# Tuning a nanobody against a Sphingomonas polyketide cyclase

The starting design is a 119-residue nanobody (VHH) modelled against a polyketide cyclase from Sphingomonas. Every complex here is a computer model, and every binding outcome is a prediction drawn from those models.

Target sequence: MRQLATTIDTRASVGEVWTILSDFAAYRNWHPLVAMHGEAVFNATLTIEPTALRPGPGNPMIPARVVWYVPVELIGWRLGIRRLLWIDETYRVIALADGAQVLHEVQFSGLLARPTQMLIRRRVMLYLERTDQALQDRLPKGEDPVAPASSLHGTSGESWRQVGRKRF

Starting nanobody: QVQLVESGGGLVQAGGTLKLSCAASGSIDSDKLVAWYRQAPGKQRELVASIFFSDSTYYADSVKGRFTISKDNAENTLYLRMNSLKPEDTAVYYCKAIIRSDDTQEAYWGQGTQVTVSS

A model of the two together, with the target as the first chain:
């Protein structure tokens, strides 16, 4: 019903973005909040492991299913209980002239969708923002224009990273 | 099993308005992604606008603020209202739907409708 979504722009190619998004086995190496067990194939069964920062085994394993898979364009998975509550997380990768745009969404459906979204909306937005930052950090960093000489004073002198940032 | 038929294209002067329609025939389940694409001569087909599963919309930067995508579920029809048309908008416009059922995912394209914007 209501959309929870973010966008990011990157100088990385659509293929580079897709490689990261579709390699579920590597999520543990970059995703701050989950590991993924399963293959990125339409209709495949997944297990999502929330990776809390606390040490220890025994994190709950959440069953999910790949419900969207269009190579280099759209990937998404669904968790929840049929008719009662579905939670879908999707990534759409869109080519730009000098990189790619990534649309990252969580959708709720089913009988309990509205009250669940109202209850956890802020946590979902935080999840999207943290995940998007981690994705940006994992992507190949394009060469940014060197910051003006004034920005070299009082800083480490590192080049500025430029990730395209567009509202909507 | 689903056929998409575009209409509403034509010749229009720069600054003009057109409304494209895409009528779907056949049964459509609720889980779908619908979009308008366009392809100018000698160029690759590009995404113009789309509606995701629960009304989230996307617009390419080149059309943002000028084009509006909408749908009418009762009529099973997708629309693209194009305002402030520019010669650069000249292209064949295609409707696309990606439709998922329990165990299938299928993409459908319309045949396209020509939009020509004269200076």
């Amino acid at each position: 019903m209501r959309q929870l979504a973010t966008t990011i722009d990157t100088r990385a190619s659509v293929g580079e973005v897709w490689t990261i998004l579709s390699d579920f086995a590597a999520y543990r190496n970059w995703h701050p909040l989950v590991a993924m067990h399963g293959e990125a194939v339409f209709n495949a069964t997944l297990t999502i492991e929330p990776t809390a920062l606390r040490p220890g085994p025994g994190n709950p394993m959440i069953p999910a299913r790949v419900v969207w898979y269009v190579p280099v364009e759209l990937i998404g998975w669904r968790l929840g209980i049929r008719r009662l509550l579905w939670i879908d997380e999707t990534y759409r990768v869109i080519a730009l002239a000098d990189g790619a745009q990534v649309l990252h969404e969580v959708q709720f459906s089913g009988l309990l969708a509205r009250p669940t979204q109202m209850l956890i909306r802020r946590r979902v937005m935080l999840y999207l923002e943290r995940t998007d930052q981690a994705l940006q950090d994992r992507l190949p960093k394009g060469e940014d224009p060197v910051a003006p000489a004034s920005s070299l004073h009082g800083t480490s002198g590192e080049s500025w990273r430029q990730v395209g940032r567009k509202r909507f | 099993q689903v056929q998409l038929v575009e209409s509403g294209g034509g010749l229009v002067q720069a600054g003009g308005t057109l409304k494209l329609s895409c009528a779907a025939s056949g049964s459509i389940d609720s889980d779908k992604l619908v979009a308008w694409y366009r392809q100018a001569p000698g160029k690759q087909r590009e995404l113009v606008a789309s509606i995701f599963f629960s009304d989230s919309t996307y617009y390419a930067d080149s059309v943002k603020g000028r084009f509006t995508i909408s749908k009418d579920n009762a009529e099973n029809t997708l629309y693209l209202r194009m305002n402030s048309l520019k010669p650069e908008d000249t292209a064949v416009y295609y409707c696309k739907a990606i439709i998922r059922s329990d165990d299938t995912q299928e993409a459908y394209w319309g045949q396209g409708t020509q939009v020509t914007v004269s200076s």

Residues are numbered sequentially along each chain, without an antibody numbering scheme.

The nanobody sits mainly on the target's strands. Its F53, I98, R100 and Q105 gather around target W68, while its L33, L47, F52 and Y58 cover a patch including target L74, R92 and I94. Binder D31 and K96 form salt bridges with target R78 and E73, respectively. Each round modifies the running best, initially this design, and is compared with it.

## Round 1

Problem: Binder I98, in CDR3, rests against target W68. Does I98M confer improved predicted recognition of the target?

Solution: No; predicted recognition is essentially unaffected, and the starting design stays. The pose shifts and methionine also reaches target V70 and L74, but this wider contact brings no evident benefit.

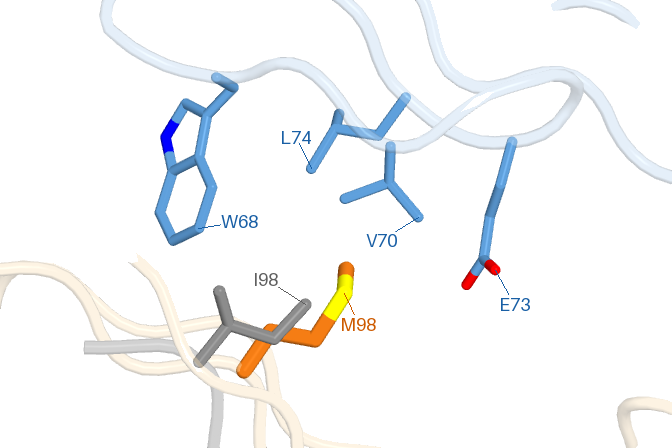
Close-up of I98M with target W68, V70, E73 and L74, showing the old side chain in gray, the new in orange and target residues in blue. Here and below, any dashes link polar atoms that lie close in one sampled model; a bond that most other predictions lack is treated as absent in the text.

## Round 2

Problem: Binder L33, in CDR1, lies against target L74 and R92, and binder K96 pairs with target E73. How does computed binding shift, if at all, with L33Q/K96Y?

Solution: It shifts sharply downward, and the pair is dropped. The model finds no reliable placement for the nanobody. Losing a hydrophobic contact, a salt bridge or both could be responsible.

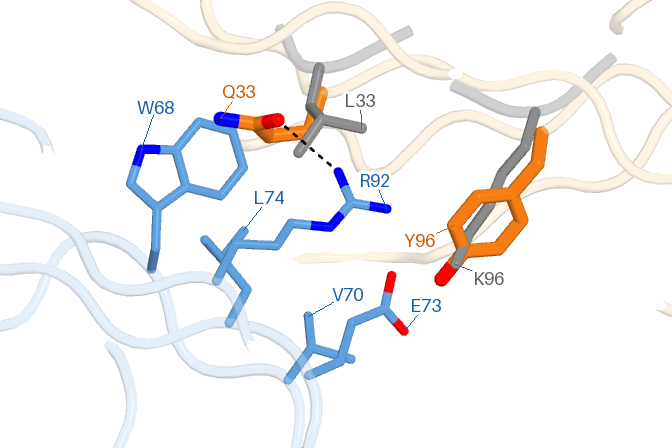
L33Q/K96Y with target W68, V70, E73, L74 and R92.

## Round 3

Problem: In CDR2, the backbone of binder S54 hydrogen-bonds to target Q3. Binder R100 touches target F42, V67 and W68, close to the like-charged R78. Does S54T/R100K represent an improvement in predicted binding?

Solution: Yes, a large one, making this the running best. In a shifted pose, binder T54 only grazes target M1, while binder K100 keeps F42 and W68 and hydrogen-bonds to the V67 backbone. Binder F52 trades target L103 and E105 for W68, L74 and T90. Reduced repulsion may help, but neither substitution is tested alone.

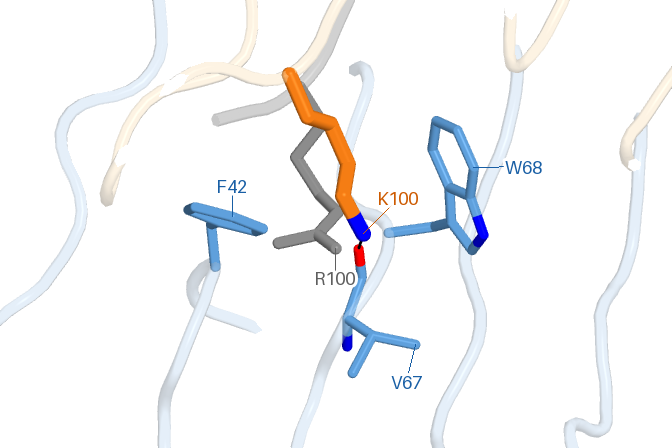
R100K with target F42, V67 and W68, the old binder overlaid on the new pose.

## Round 4

Problem: Binder I98 now touches target V70, and binder K100 contacts target F42, W68 and the V67 backbone. Does I98F/K100S improve modelled recognition?

Solution: No, it worsens greatly, and the pair is discarded. The pose moves; phenylalanine still meets V70, but serine only brushes F42 and V67. The bulkier ring or the shorter reach might be the cause.

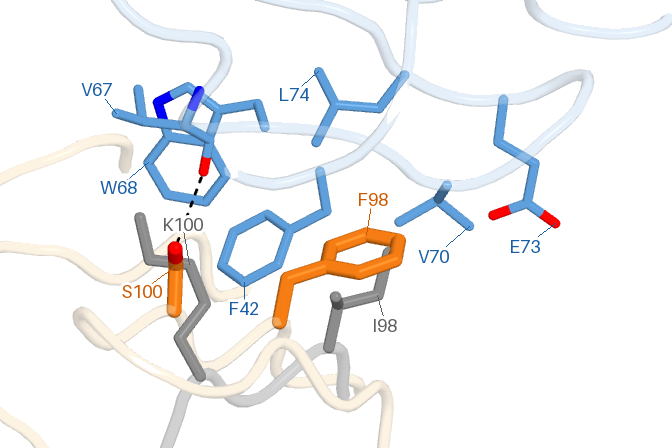
I98F/K100S with target F42, V67, W68, V70, E73 and L74.

## Round 5

Problem: Binder Y58, in CDR2, contacts target I94 and Q101 and hydrogen-bonds to the latter. Which way, if any, does Y58L move predicted binding?

Solution: Downward, so tyrosine stays. In an altered pose, leucine touches target R92, I94 and L103 but loses Q101. Tyrosine probably suits this partly polar spot because it offers both a ring and a hydroxyl.

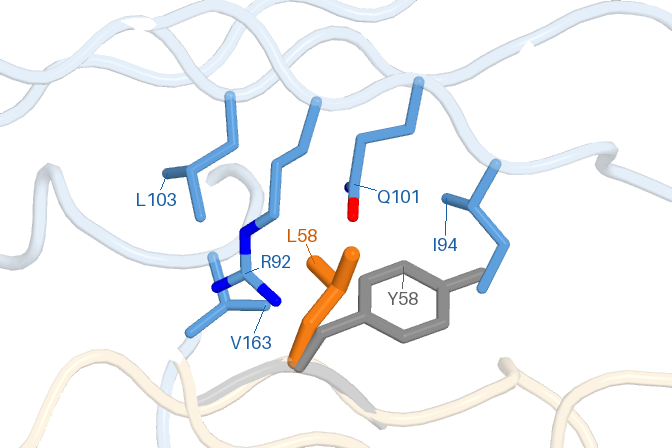
Y58L with target R92, I94, Q101 and L103, the old binder overlaid on the new pose.

## Round 6

Problem: Binder F52, in CDR2, lies against target W68, L74, T90 and Q107. Is F52W an improvement in computed binding?

Solution: Yes, and it becomes the running best. Tryptophan keeps all four partners and adds a hydrogen bond to target E105. As the pose adjusts, binder T54 bonds to target Q107, though binder S56 loses its bond to E105. The likely advantage is indole's combination of a broad ring and an NH donor.

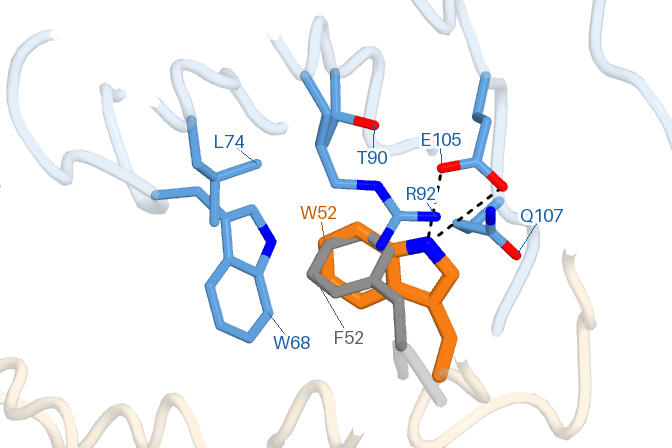
F52W with target W68, L74, T90, R92, E105 and Q107.

## Round 7

Problem: The neighboring binder F53 rests on target W68. Does F53A confer better predicted recognition?

Solution: No, predicted recognition worsens, and phenylalanine is kept. The pose shifts and alanine makes no lasting contact, suggesting that a methyl group cannot replace a ring against W68.

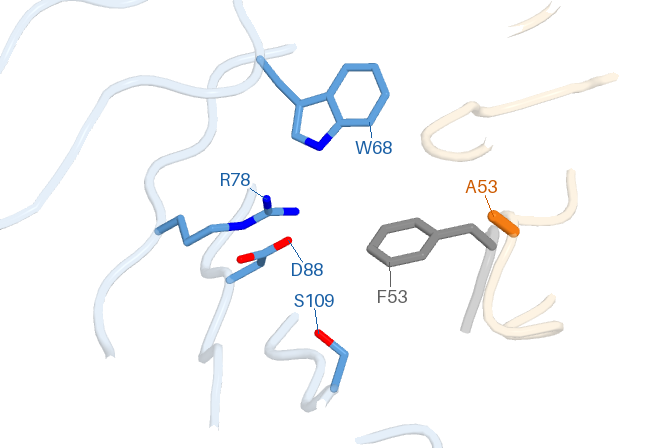
F53A with target W68, R78, D88 and S109.

## Round 8

Problem: Binder F53 touches target W68, and binder K100 now lies on target F42, V67 and W68, near the positive R78. How does modelled binding respond to F53W/K100S?

Solution: It shifts upward, giving a new running best. In the adjusted pose, binder W53 spans target W68 and S109, and binder S100 touches W68 and hydrogen-bonds to the V67 backbone. A larger ring and the removal of a like charge are both plausible reasons. K100S also appears in the unfavorable pair of round 4, so its effect may depend on its neighbors.

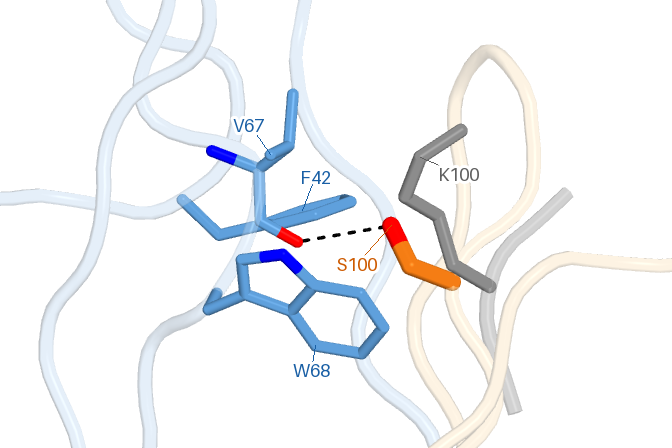
K100S with target F42, V67 and W68, the old binder overlaid on the new pose.

## Round 9

Problem: The backbone of binder T57 hydrogen-bonds to target Q3, and binder I98 touches target W68. Does T57S/I98K represent a predicted gain in binding?

Solution: No, a severe regression, and it is set aside. No dependable pose emerges. A charge in hydrophobic surroundings at position 98 is a plausible cause, although T57S cannot be cleared.

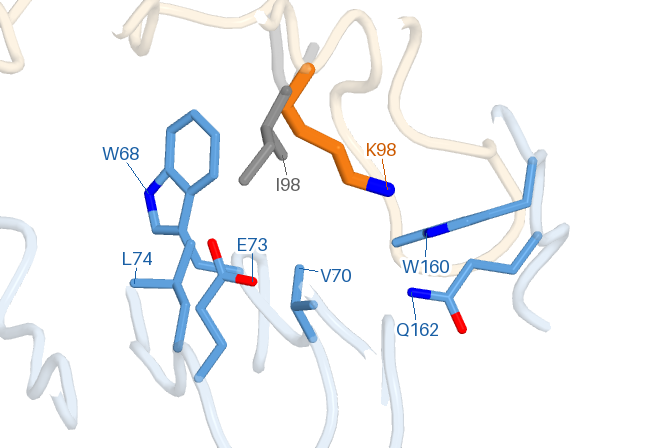
I98K with target W68, V70, E73, L74, W160 and Q162, the variant overlaid on the earlier pose.

## Round 10

Problem: Binder K32 grazes target W68, while binder E106, in CDR3, forms a salt bridge with target R161. Does K32N/E106K improve predicted recognition?

Solution: No; it is about the same, and the running best stands. Asparagine also grazes W68, and lysine has no stable partner. The R161 salt bridge appears dispensable here.

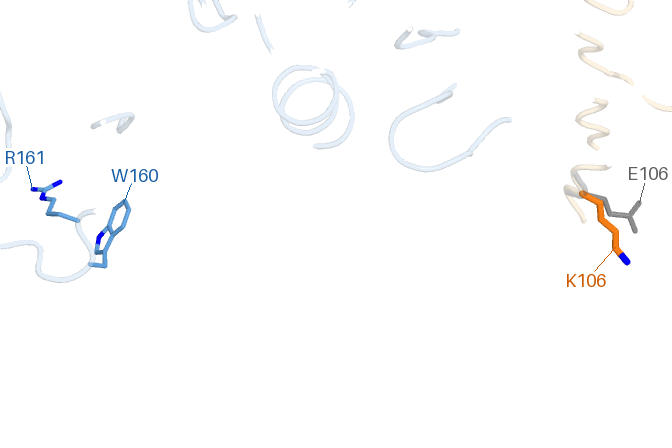
E106K with target W160 and R161.

## Round 11

Problem: In CDR3, binder D103 and A107 make backbone-to-backbone hydrogen bonds with target G164 and W160, respectively, and the alanine also rests on W160. How does computed binding shift with D103E/A107V?

Solution: It hardly shifts, and neither substitution is kept. These contacts all survive, probably because main-chain bonds depend little on the side chain.

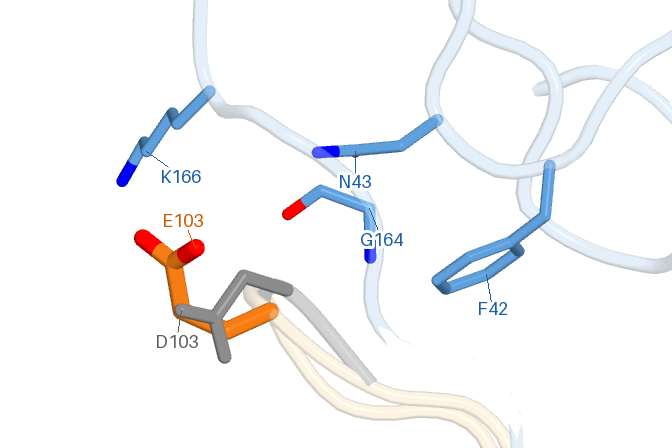
D103E with target F42, N43, G164 and K166.

## Round 12

Problem: Binder T104, in CDR3, touches target R161 and V163. Is T104I an improvement in modelled binding?

Solution: No; it is predicted to be neither better nor worse, so threonine stays. Isoleucine keeps R161 but loses V163, and its extra hydrophobicity seems to go unused.

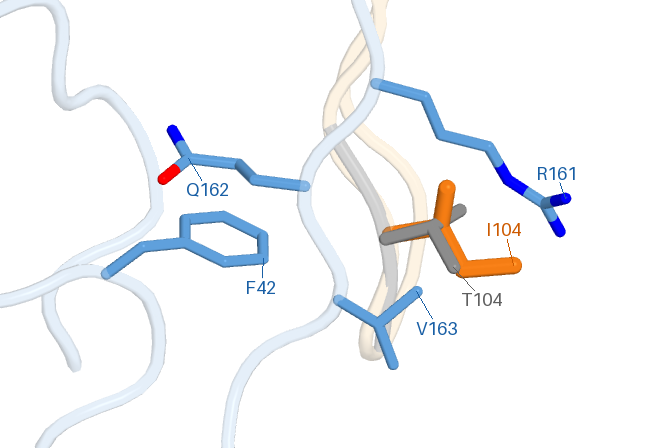
T104I with target F42, R161, Q162 and V163.

## Round 13

Problem: Binder W52 contacts target W68, L74, T90, E105 and Q107, and binder E106 pairs with target R161. Does W52H/E106M confer improved predicted recognition?

Solution: No, it worsens markedly, and the pair is rejected. Neither new residue holds a contact, the pose moves, and binder D31 loses its salt bridge with target R78. Since round 10 tolerates losing E106, the smaller ring at 52 is the likelier cause, though it is not isolated.

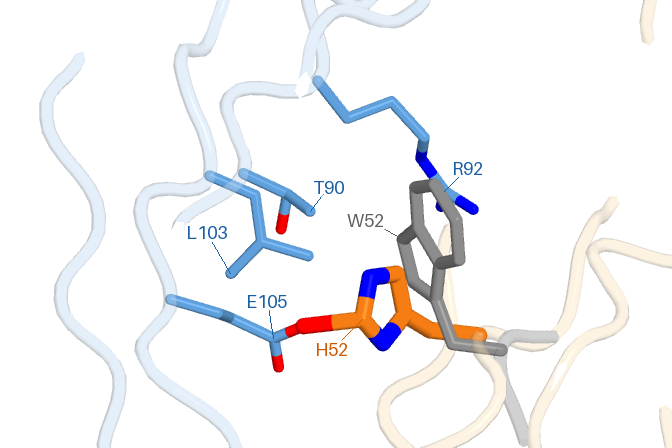
W52H with target T90, R92, L103 and E105, the old binder overlaid on the new pose.

## Round 14

Problem: Binder S56 hydrogen-bonds to target Q3 and Q107. Binder S100 touches target W68 and bonds to the V67 backbone. What happens to predicted binding with S56R/S100G?

Solution: It falls steeply, so both serines remain. Arginine gains a salt bridge with target E105 and bonds to the L4 and V106 backbones, while glycine loses hold of the target. A looser CDR3 or crowding by arginine may outweigh the new bonds.

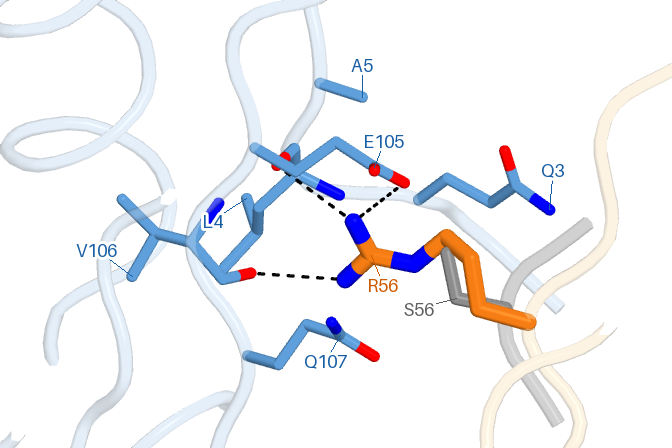
S56R with target Q3, L4, A5, E105, V106 and Q107.

## Round 15

Problem: Binder D31, in CDR1, touches target W68 and pairs with target R78. Does D31Y represent an improvement in computed binding?

Solution: No, a large regression, and aspartate stays. Tyrosine finds no steady partner; binder I98 also loses target W68, and binder S100 its bond to target V67. The salt bridge probably helps seat the neighboring loops.

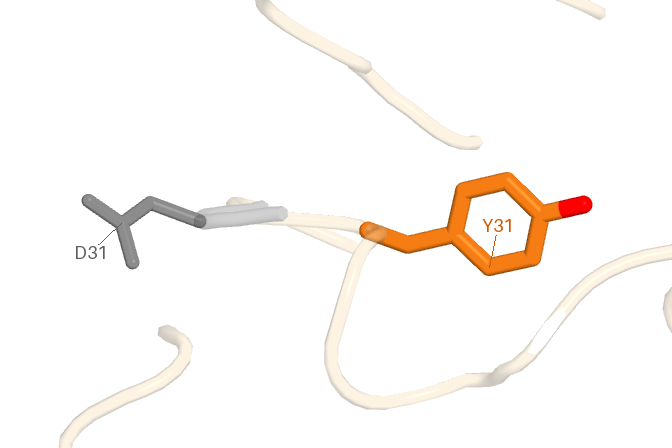
Close-up of D31Y, the old binder overlaid on the new pose, with no target residue drawn.

## Round 16

Problem: Binder K32, also in CDR1, makes only glancing contact with target W68. Does K32M improve modelled recognition?

Solution: No; modelled recognition is essentially unchanged, and lysine stays. Methionine is equally peripheral, so charge seems to matter little here.

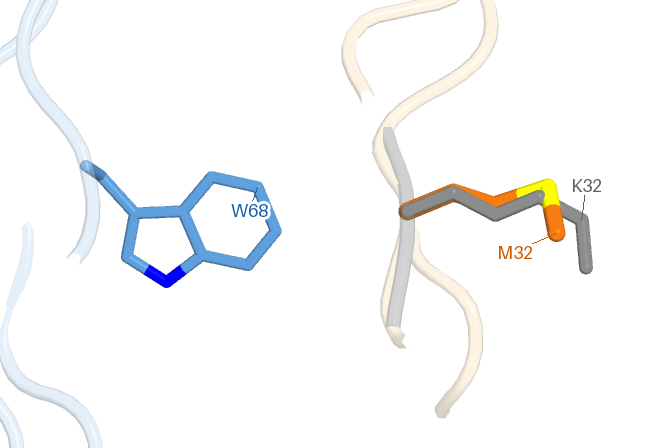
K32M with target W68.

## Round 17

Problem: Binder S100 engages target V67 and W68, while binder S101 brushes target F42. How does predicted binding shift with S100E/S101D?

Solution: Sharply downward, and the pair is dropped. Glutamate touches only F42, and aspartate has no steady contact. Binder D102 loses its salt bridge with target R82, and binder D103 its bond to target G164. Four consecutive acidic residues may repel one another and distort CDR3.

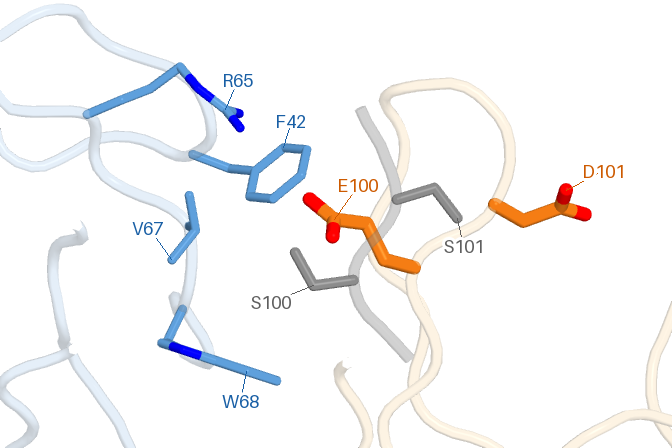
S100E/S101D with target F42, R65, V67 and W68.

## Round 18

Problem: Binder D103 and A107 bond through their backbones to target G164 and W160. Is D103S/A107L an improvement in predicted binding?

Solution: No; it is about level, and the running best stands. Both bonds persist, and leucine also reaches target V70 without evident gain. As in round 11, the backbone seems to do the work.

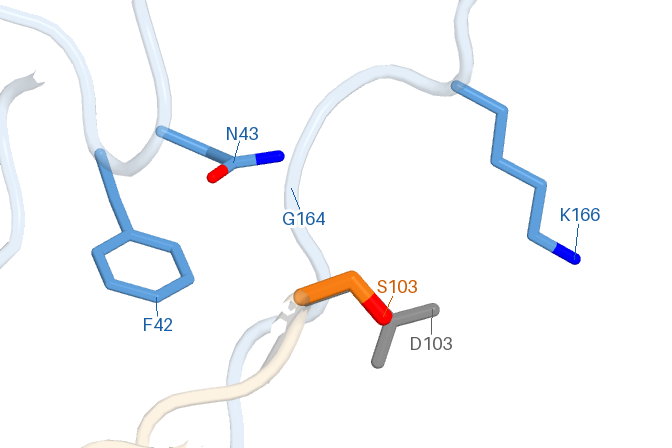
D103S with target F42, N43, G164 and K166.

## What this target wants from a binder

The overall best is the round 8 design, carrying F52W/F53W/S54T/R100S. Its modelled interface is confident, and it is predicted to bind far better than the starting design.

Final nanobody: QVQLVESGGGLVQAGGTLKLSCAASGSIDSDKLVAWYRQAPGKQRELVASIWWTDSTYYADSVKGRFTISKDNAENTLYLRMNSLKPEDTAVYYCKAIISSDDTQEAYWGQGTQVTVSS

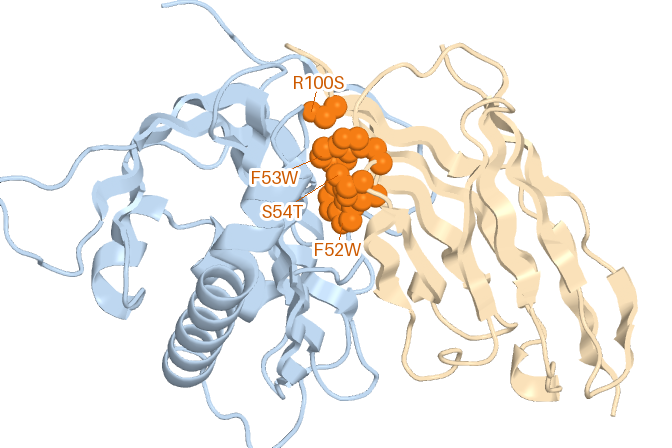
The final complex, with the target in pale blue, the binder in pale orange and side chains that differ from the start as orange spheres.

The predictions favor large aromatic residues around target W68: tryptophan at binder position 52, where it also bonds to target E105, and phenylalanine or tryptophan at 53. They also favor aspartate at binder 31, facing target R78, and tyrosine at binder 58, bridging target I94 and Q101. Each of these four positions is supported by a single substitution.

With less certainty, since much of the evidence comes from pairs, they favor keeping binder L33 and K96, an aliphatic side chain at 98, and a residue at 100 that can hydrogen-bond to the target's V67 backbone. Binder positions 32, 103, 104, 106 and 107 tolerate change, with 103 and 107 keeping their backbone bonds throughout.

The predictions argue against shrinking the CDR2 rings or giving up the salt bridge to target R78. More tentatively, they argue against lysine or phenylalanine at binder 98, glycine at 100, and added acids at 100 and 101.